Designing a minibinder for a bacterial NadR/Ttd14 AAA domain

A helical tyrosine, able both to pack and to hydrogen bond, was the landmark of the site on this bacterial NadR/Ttd14 AAA domain-containing protein. Around it lay an alanine-rich helix and several charged side chains. All structures and outcomes described here were predicted by computer, and none was measured in the laboratory.

Target sequence: MSVPSVVLHGPESTGKSTLAQRLAAHWGTVDVPEYGRTYCEAHGTDLTPEDLIAIMDGHVAARRAIEPRARGLLIQDTDPVMTAAWSMMLFGHRIAALDAFTEVGALYLLMDIDLPWIGDEVRMFPDAADQRRFYALCEAELVRRALPYVRISGDGEQRFARAVAAVDAAGLVAR

Starting 74-residue minibinder: MKKRRKAFFLFILKNFPDYDPEEIVELVLRASPALLKDFEEFLDEYPDDIPPEQEKVREELKELFKEIKRKRRR

The predicted pose of the binder on its target:
């Protein structure tokens, strides 16, 4: 019996990791850190389709490891739905294994690119146009899969408040 | 050992610095019981891949695996 999960979704430099940790602390639960960052640190950023499948598999393994410690809900810093957006960004085509992923979250928080984020250690898109294109691909994956999501914008405090309100409005936290 | 498993073990070590060795083994077991043998191999045969700040945890994990193996022989 797994708890519902809330997934932070969207490009780097949008504060996902800091927000995920803060949301987990807010509800006294845990977050699943982004596996793809560690994968790229270990293997580089010149990725193949097989690397994206490995990233999906590693994320699933990480969630299984961490989820038993969750209390009421699980926070995830990305999931394989975003990995599918990466397949479109990098290769211009879908990967069947990523499309077949069905262990989706109960709510996605689409992190808007309306705010420069200082302190992000890995930057895949120094060009603002590429960041906007990837953001659009991230949103398209949510729409294509008919997944519930809320766009989260603003500065760090506004994003935290808006994320909490979105999760509360979705009814995912037991009263 | 497949290269993706090394990345996963590094992920576990890097993101749970305050966990004791038993908690770290539990994380690996929860991910998949089949990973335990590969995790032990990773700790023994790939010490240069492990960040220096985690060497104490590596040594404690190696001692834990020795204890697990001793108990299983009984």

The binder's first helix lay along target Pro33, Tyr35 and Tyr39, while its second helix and the preceding loop faced target Ala61 to Arg69. Every substitution was made in the binder, and each variant was compared with the parent sequence, the best design up to that point.

With p.Phe11Trp in the first helix, predicted binding rose sharply. Phe11 had packed against target Pro33, Tyr35, Thr38 and Ala62. Tryptophan kept those contacts, reached Val32 and hydrogen bonded to the target backbone at Pro33 and Glu34. Its larger ring and its NH donor, which phenylalanine lacks, probably both helped. Trp11 was carried forward.

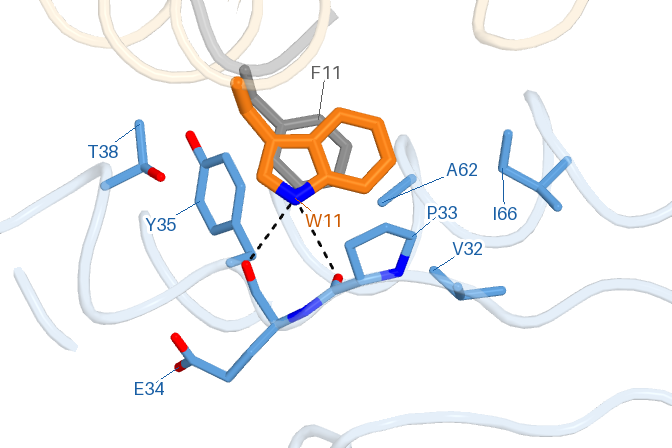
The p.Phe11Trp site, with the old side chain gray, the new one orange, and target Val32, Pro33, Glu34, Tyr35, Thr38, Ala62 and Ile66 blue. The close-ups each come from a single predicted structure, whose polar contacts are dashed; some don't hold up in repeat predictions, and the text doesn't count them.

Predicted binding after p.Leu10Ile/p.Ala31Met was far worse than the parent's. Leu10, in the first helix, had only grazed target Thr38 and Ala42, while Ala31, in the second, had rested on Ala61. The variant could not be placed reliably on the target. Methionine may have been too long for that close approach, but either substitution could have been responsible, and both were dropped.

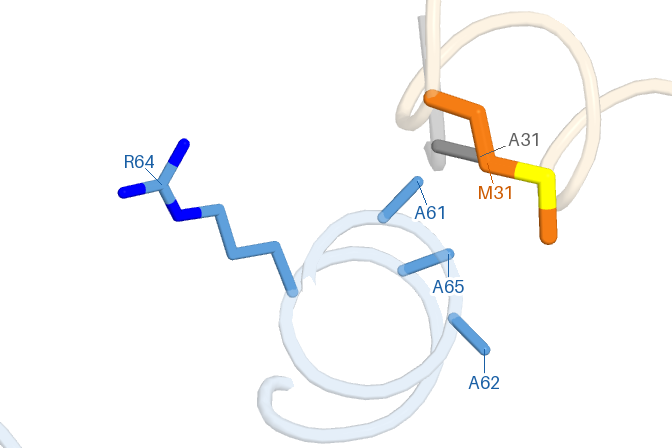
The p.Ala31Met substitution beside target Ala61, Ala62, Arg64 and Ala65.

Upon p.Tyr19Lys, the complex was predicted to form much less readily. Tyr19, in the loop, had packed against target Arg69 and hydrogen bonded to it. Lysine instead set a positive charge beside the arginine, probably exchanging attraction for repulsion. Tyrosine stayed.

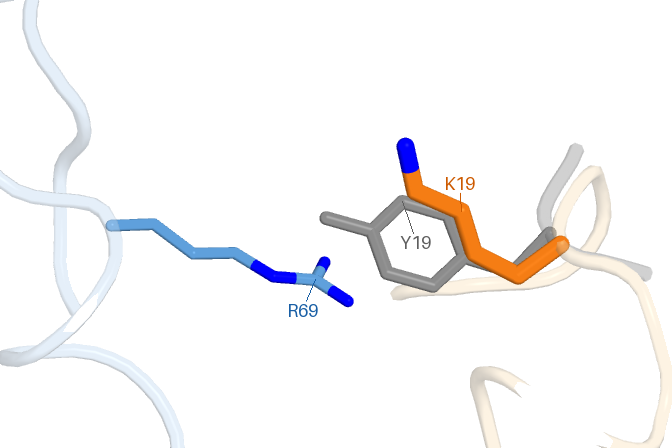
The p.Tyr19Lys substitution beside target Arg69.

The p.Lys6Ile/p.Leu27Trp variant looked like a far worse binder in the predictions. Lys6 had scarcely reached target Ala42 and His43, whereas Leu27, in the second helix, had packed on Ala65. No dependable binding arrangement emerged. Tryptophan may have crowded the helices, though the effects were not separated. Neither substitution was kept.

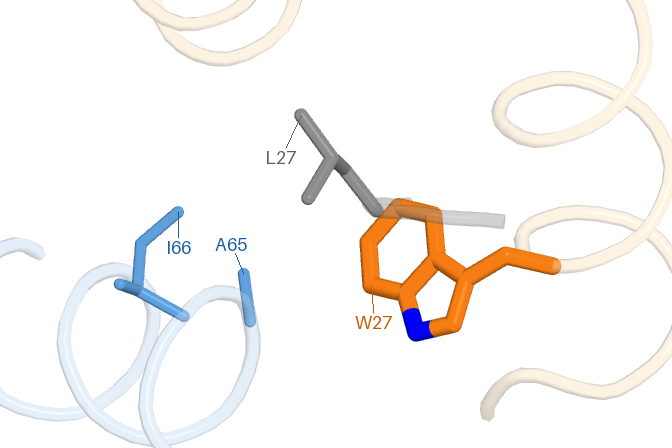
The p.Leu27Trp variant laid onto the parent's pose, near target Ala65 and Ile66.

Taking on p.Phe16Tyr/p.Arg30Met brought a predicted improvement in binding. In the loop, Tyr16 kept phenylalanine's contact with target Ile66 but lost that with Pro33. In the second helix, Met30 packed on target Ala65 and Pro68, as arginine had. Binder Leu27 also gained target Ile66, and binder Ala31 gained Ala65. An uncharged methionine plausibly suited this nonpolar patch near target Arg69, but neither substitution could be credited alone. Both entered the parent sequence.

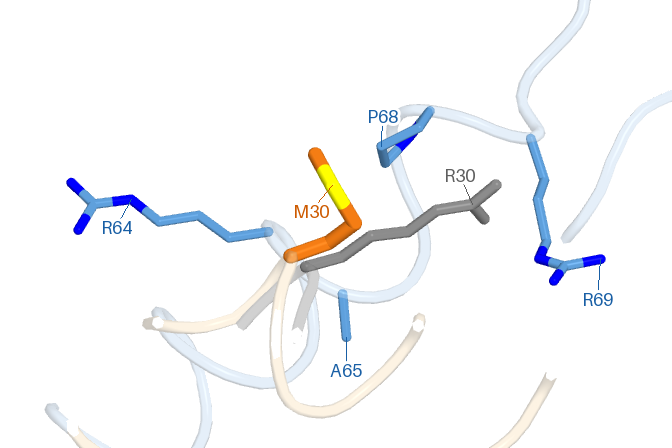
The p.Arg30Met substitution among target Arg64, Ala65, Pro68 and Arg69.

With p.Leu27Met, predicted binding fell steeply. Methionine touched target Ala65 and Ile66 just as leucine had, and binder Glu23 even gained a salt bridge to target Arg69, so the contacts did not explain the loss. Leucine, whose compact branched shape may have fitted better, was retained.

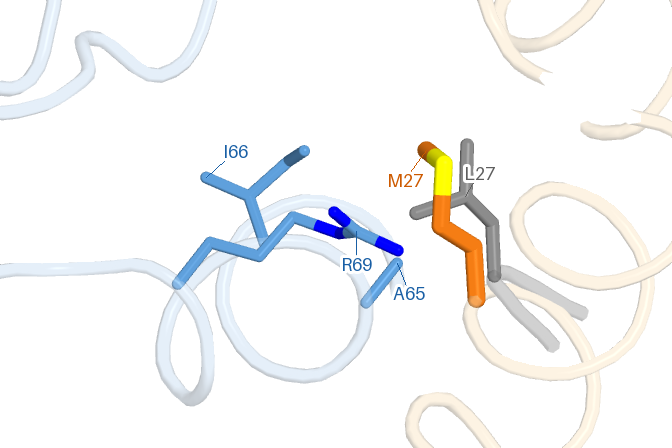
The p.Leu27Met substitution near target Ala65, Ile66 and Arg69.

Binding after p.Trp11Phe was predicted to be worse than the parent's. This reversal gave up the contact with target Val32 and the hydrogen bonds to the backbone of Pro33 and Glu34, and binder Ala31 slipped off target Ala65. It supported the earlier reading of tryptophan's role, and Trp11 remained.

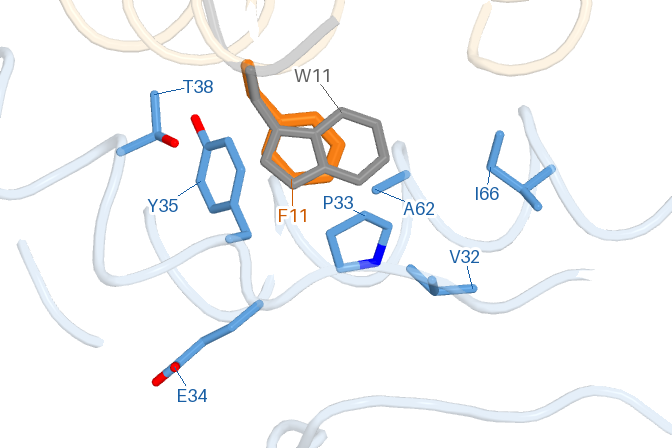
The p.Trp11Phe substitution among target Val32, Pro33, Glu34, Tyr35, Thr38, Ala62 and Ile66.

Upon p.Ala7Leu, the modelled complex formed far less readily. Ala7, in the first helix, had nestled against target Tyr35 and Tyr39. Leucine kept Tyr39 but traded Tyr35 for Ala42. Hydrogen bonds from binder Lys3, Phe8 and Trp11 to target His43, Tyr35 and Pro33, respectively, disappeared, and new salt bridges elsewhere did not compensate. The larger side chain probably pushed the helix out of position, so alanine stayed.

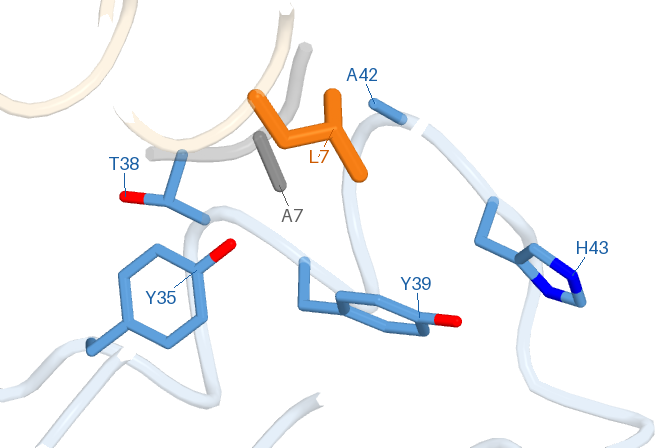
The p.Ala7Leu substitution near target Tyr35, Thr38, Tyr39, Ala42 and His43.

The p.Phe8Met/p.Asn15Met variant was predicted to be a much poorer binder. Along the first helix, Phe8 had packed on target Tyr35, Ala61 and Ala62, and Asn15 on Pro33. The variant had no trustworthy pose. Losing a flat ring over the small alanines was a plausible cause, although the substitution at position 15 could not be excluded. Both were discarded.

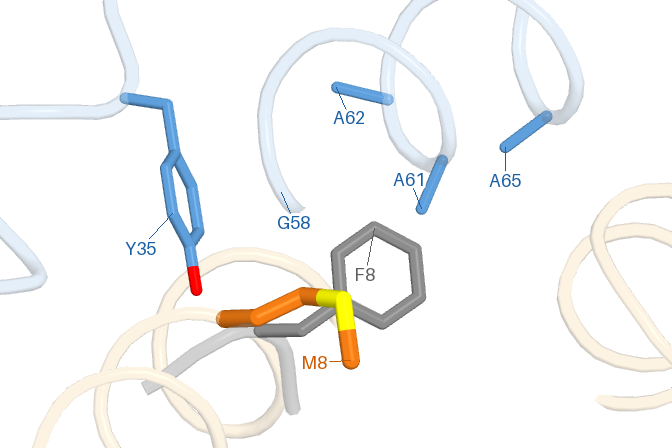
The p.Phe8Met variant laid onto the parent's pose, near target Tyr35, Gly58, Ala61, Ala62 and Ala65.

Adopting p.Arg4Ala gave a predicted gain in binding. In the parent, this first-helix arginine had merely packed on target Ala54. Alanine preserved that contact, and its backbone hydrogen bonded to target Tyr35. Binder Lys3 gained packing on target Tyr39 and a salt bridge to Asp51, while binder Phe8 gave up its contacts with target Tyr35 and reached Ala65. Removing a long side chain apparently let the helix settle more favorably. Ala4 joined the parent sequence.

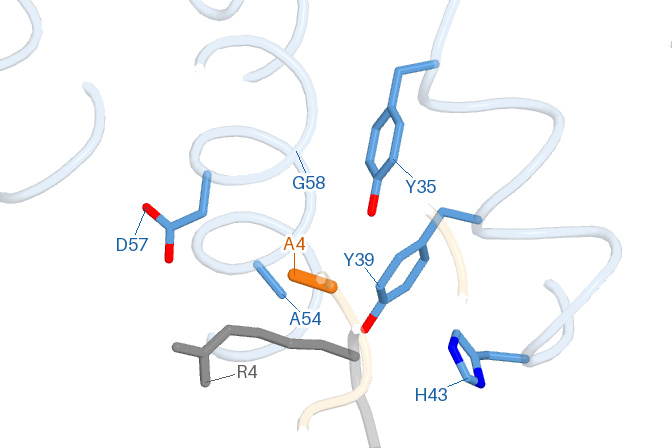
The p.Arg4Ala substitution near target Tyr35, Tyr39, His43, Ala54, Asp57 and Gly58.

With p.Ala7Met/p.Phe8Ile, predicted binding dropped sharply. Ala7 had touched target Tyr35 and Tyr39, and Phe8 had covered Ala61, Ala62 and Ala65, but the variant's placement was too uncertain to assign new contacts. Extra bulk at position 7, loss of the ring at position 8, or both could have been the cause. Neither substitution was retained.

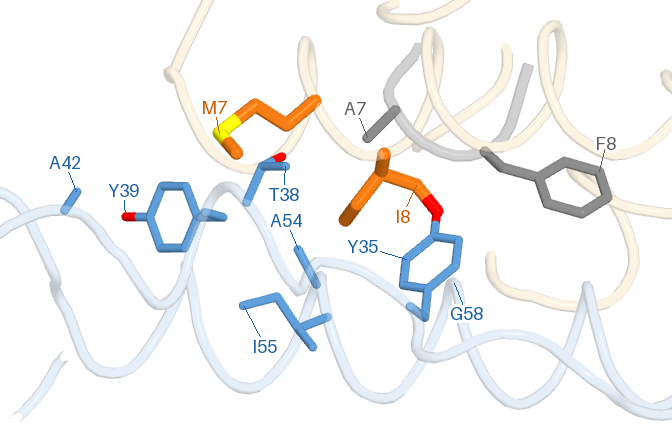
The p.Ala7Met/p.Phe8Ile substitutions near target Tyr35, Thr38, Tyr39, Ala42, Ala54, Ile55 and Gly58.

Computed binding after p.Ala4Ser/p.Ala7Gly was worse than the parent's. Serine preserved alanine's contacts with target Tyr35 and Ala54, but glycine lost the packing on the tyrosines and only brushed Tyr35, Thr38 and His43. Binder Lys6 reached target His43, and the backbone of binder Phe8 regained its hydrogen bond to target Tyr35. The lost packing pointed toward glycine as the problem, and the parent stood.

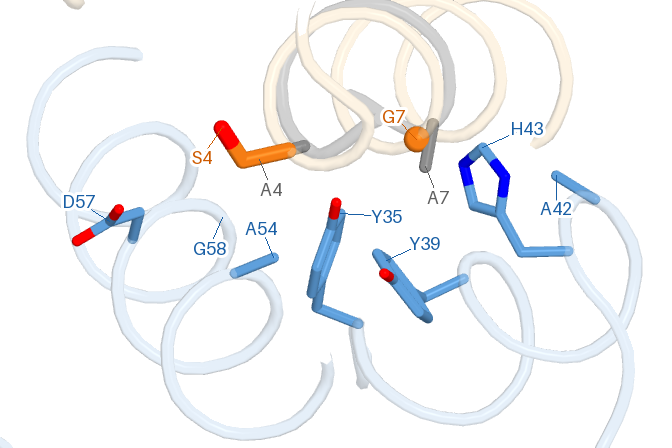
The p.Ala4Ser/p.Ala7Gly substitutions near target Tyr35, Tyr39, Ala42, His43, Ala54, Asp57 and Gly58.

Upon p.Ala4Pro/p.Tyr16Glu, the complex was expected to form much less readily. Ala4 had engaged target Tyr35 and Ala54, and Tyr16 had packed on Ile66. No convincing pose was found. Proline could have distorted the helix, and glutamate offered a charge to a nonpolar surface, so either might have sufficed. Both were set aside.

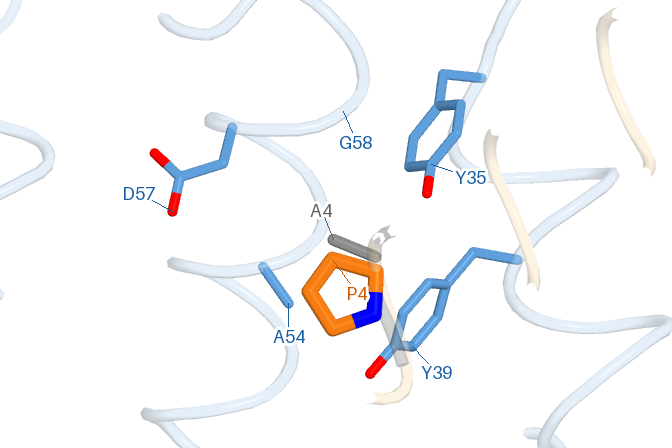
The p.Ala4Pro substitution near target Tyr35, Tyr39, Ala54, Asp57 and Gly58.

The p.Ala7Gly variant, on its own, looked like a far weaker binder in the model. Packing on target Tyr35 and Tyr39 again gave way to glancing contacts. The contacts did not reveal why the loss had been milder alongside Ser4. Since leucine had also fared badly, alanine seemed to supply just enough bulk, besides favoring a helix more than glycine does. It was kept.

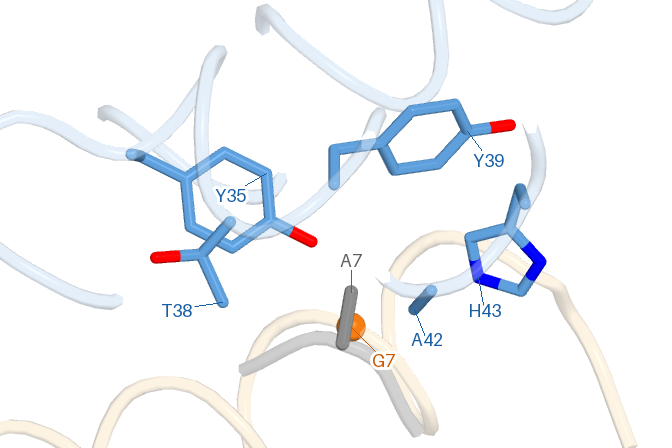
The p.Ala7Gly substitution near target Tyr35, Thr38, Tyr39, Ala42 and His43.

Taking on p.Asn15Phe left predicted binding essentially unchanged. Phenylalanine packed on target Pro33 as asparagine had, and the ring found no new partner. This position appeared tolerant, hinting that the earlier loss with p.Phe8Met/p.Asn15Met arose mainly at position 8. Asn15 remained.

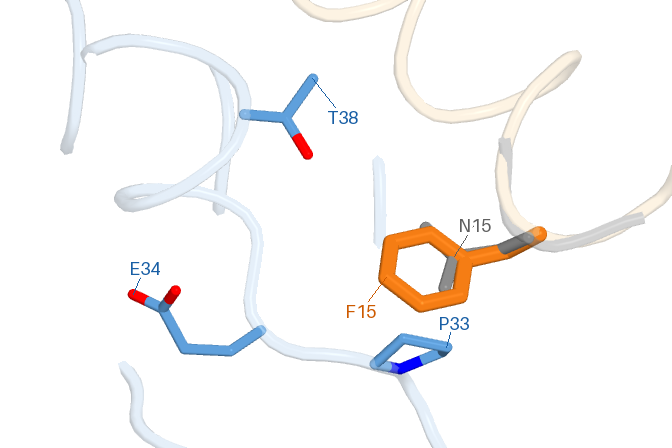
The p.Asn15Phe substitution beside target Pro33, Glu34 and Thr38.

The best design overall carried p.Arg4Ala/p.Phe11Trp/p.Phe16Tyr/p.Arg30Met. It was predicted to bind far better than the starting design, with a confidently modelled interface.

Final sequence: MKKARKAFFLWILKNYPDYDPEEIVELVLMASPALLKDFEEFLDEYPDDIPPEQEKVREELKELFKEIKRKRRR

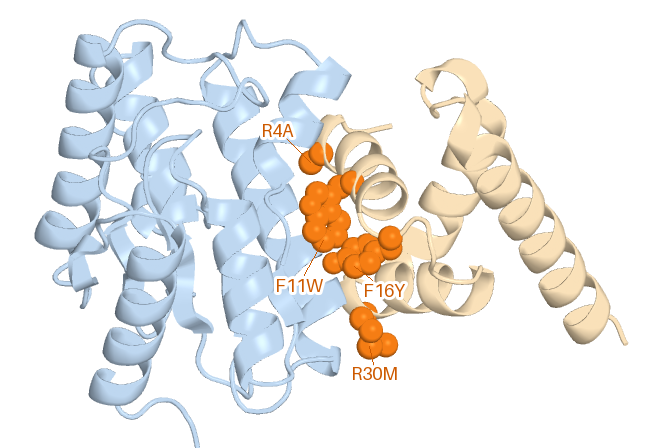
The final complex, with the target pale blue, the binder pale orange, and side chains that differ from the start as orange spheres.

For this target, the predictions favored tryptophan at binder position 11, packing around target Pro33 and hydrogen bonding to the backbone there. They favored small residues near target Tyr35, with alanine at positions 4 and 7. The target's nonpolar stretch from Ala61 to Pro68 was best served by Phe8, Tyr16, Leu27, Met30 and Ala31, although only Leu27 among these was varied alone. Target Arg69 was met by binder Tyr19 and Glu26, and binder Lys3 and Lys14 formed salt bridges with target Asp51 and Glu41. The predictions argued against a positive charge at position 19, methionine at 27, and anything larger or smaller than alanine at 7. Less certainly, they disfavored removing the ring at 8 or adding bulk at 27 or 31.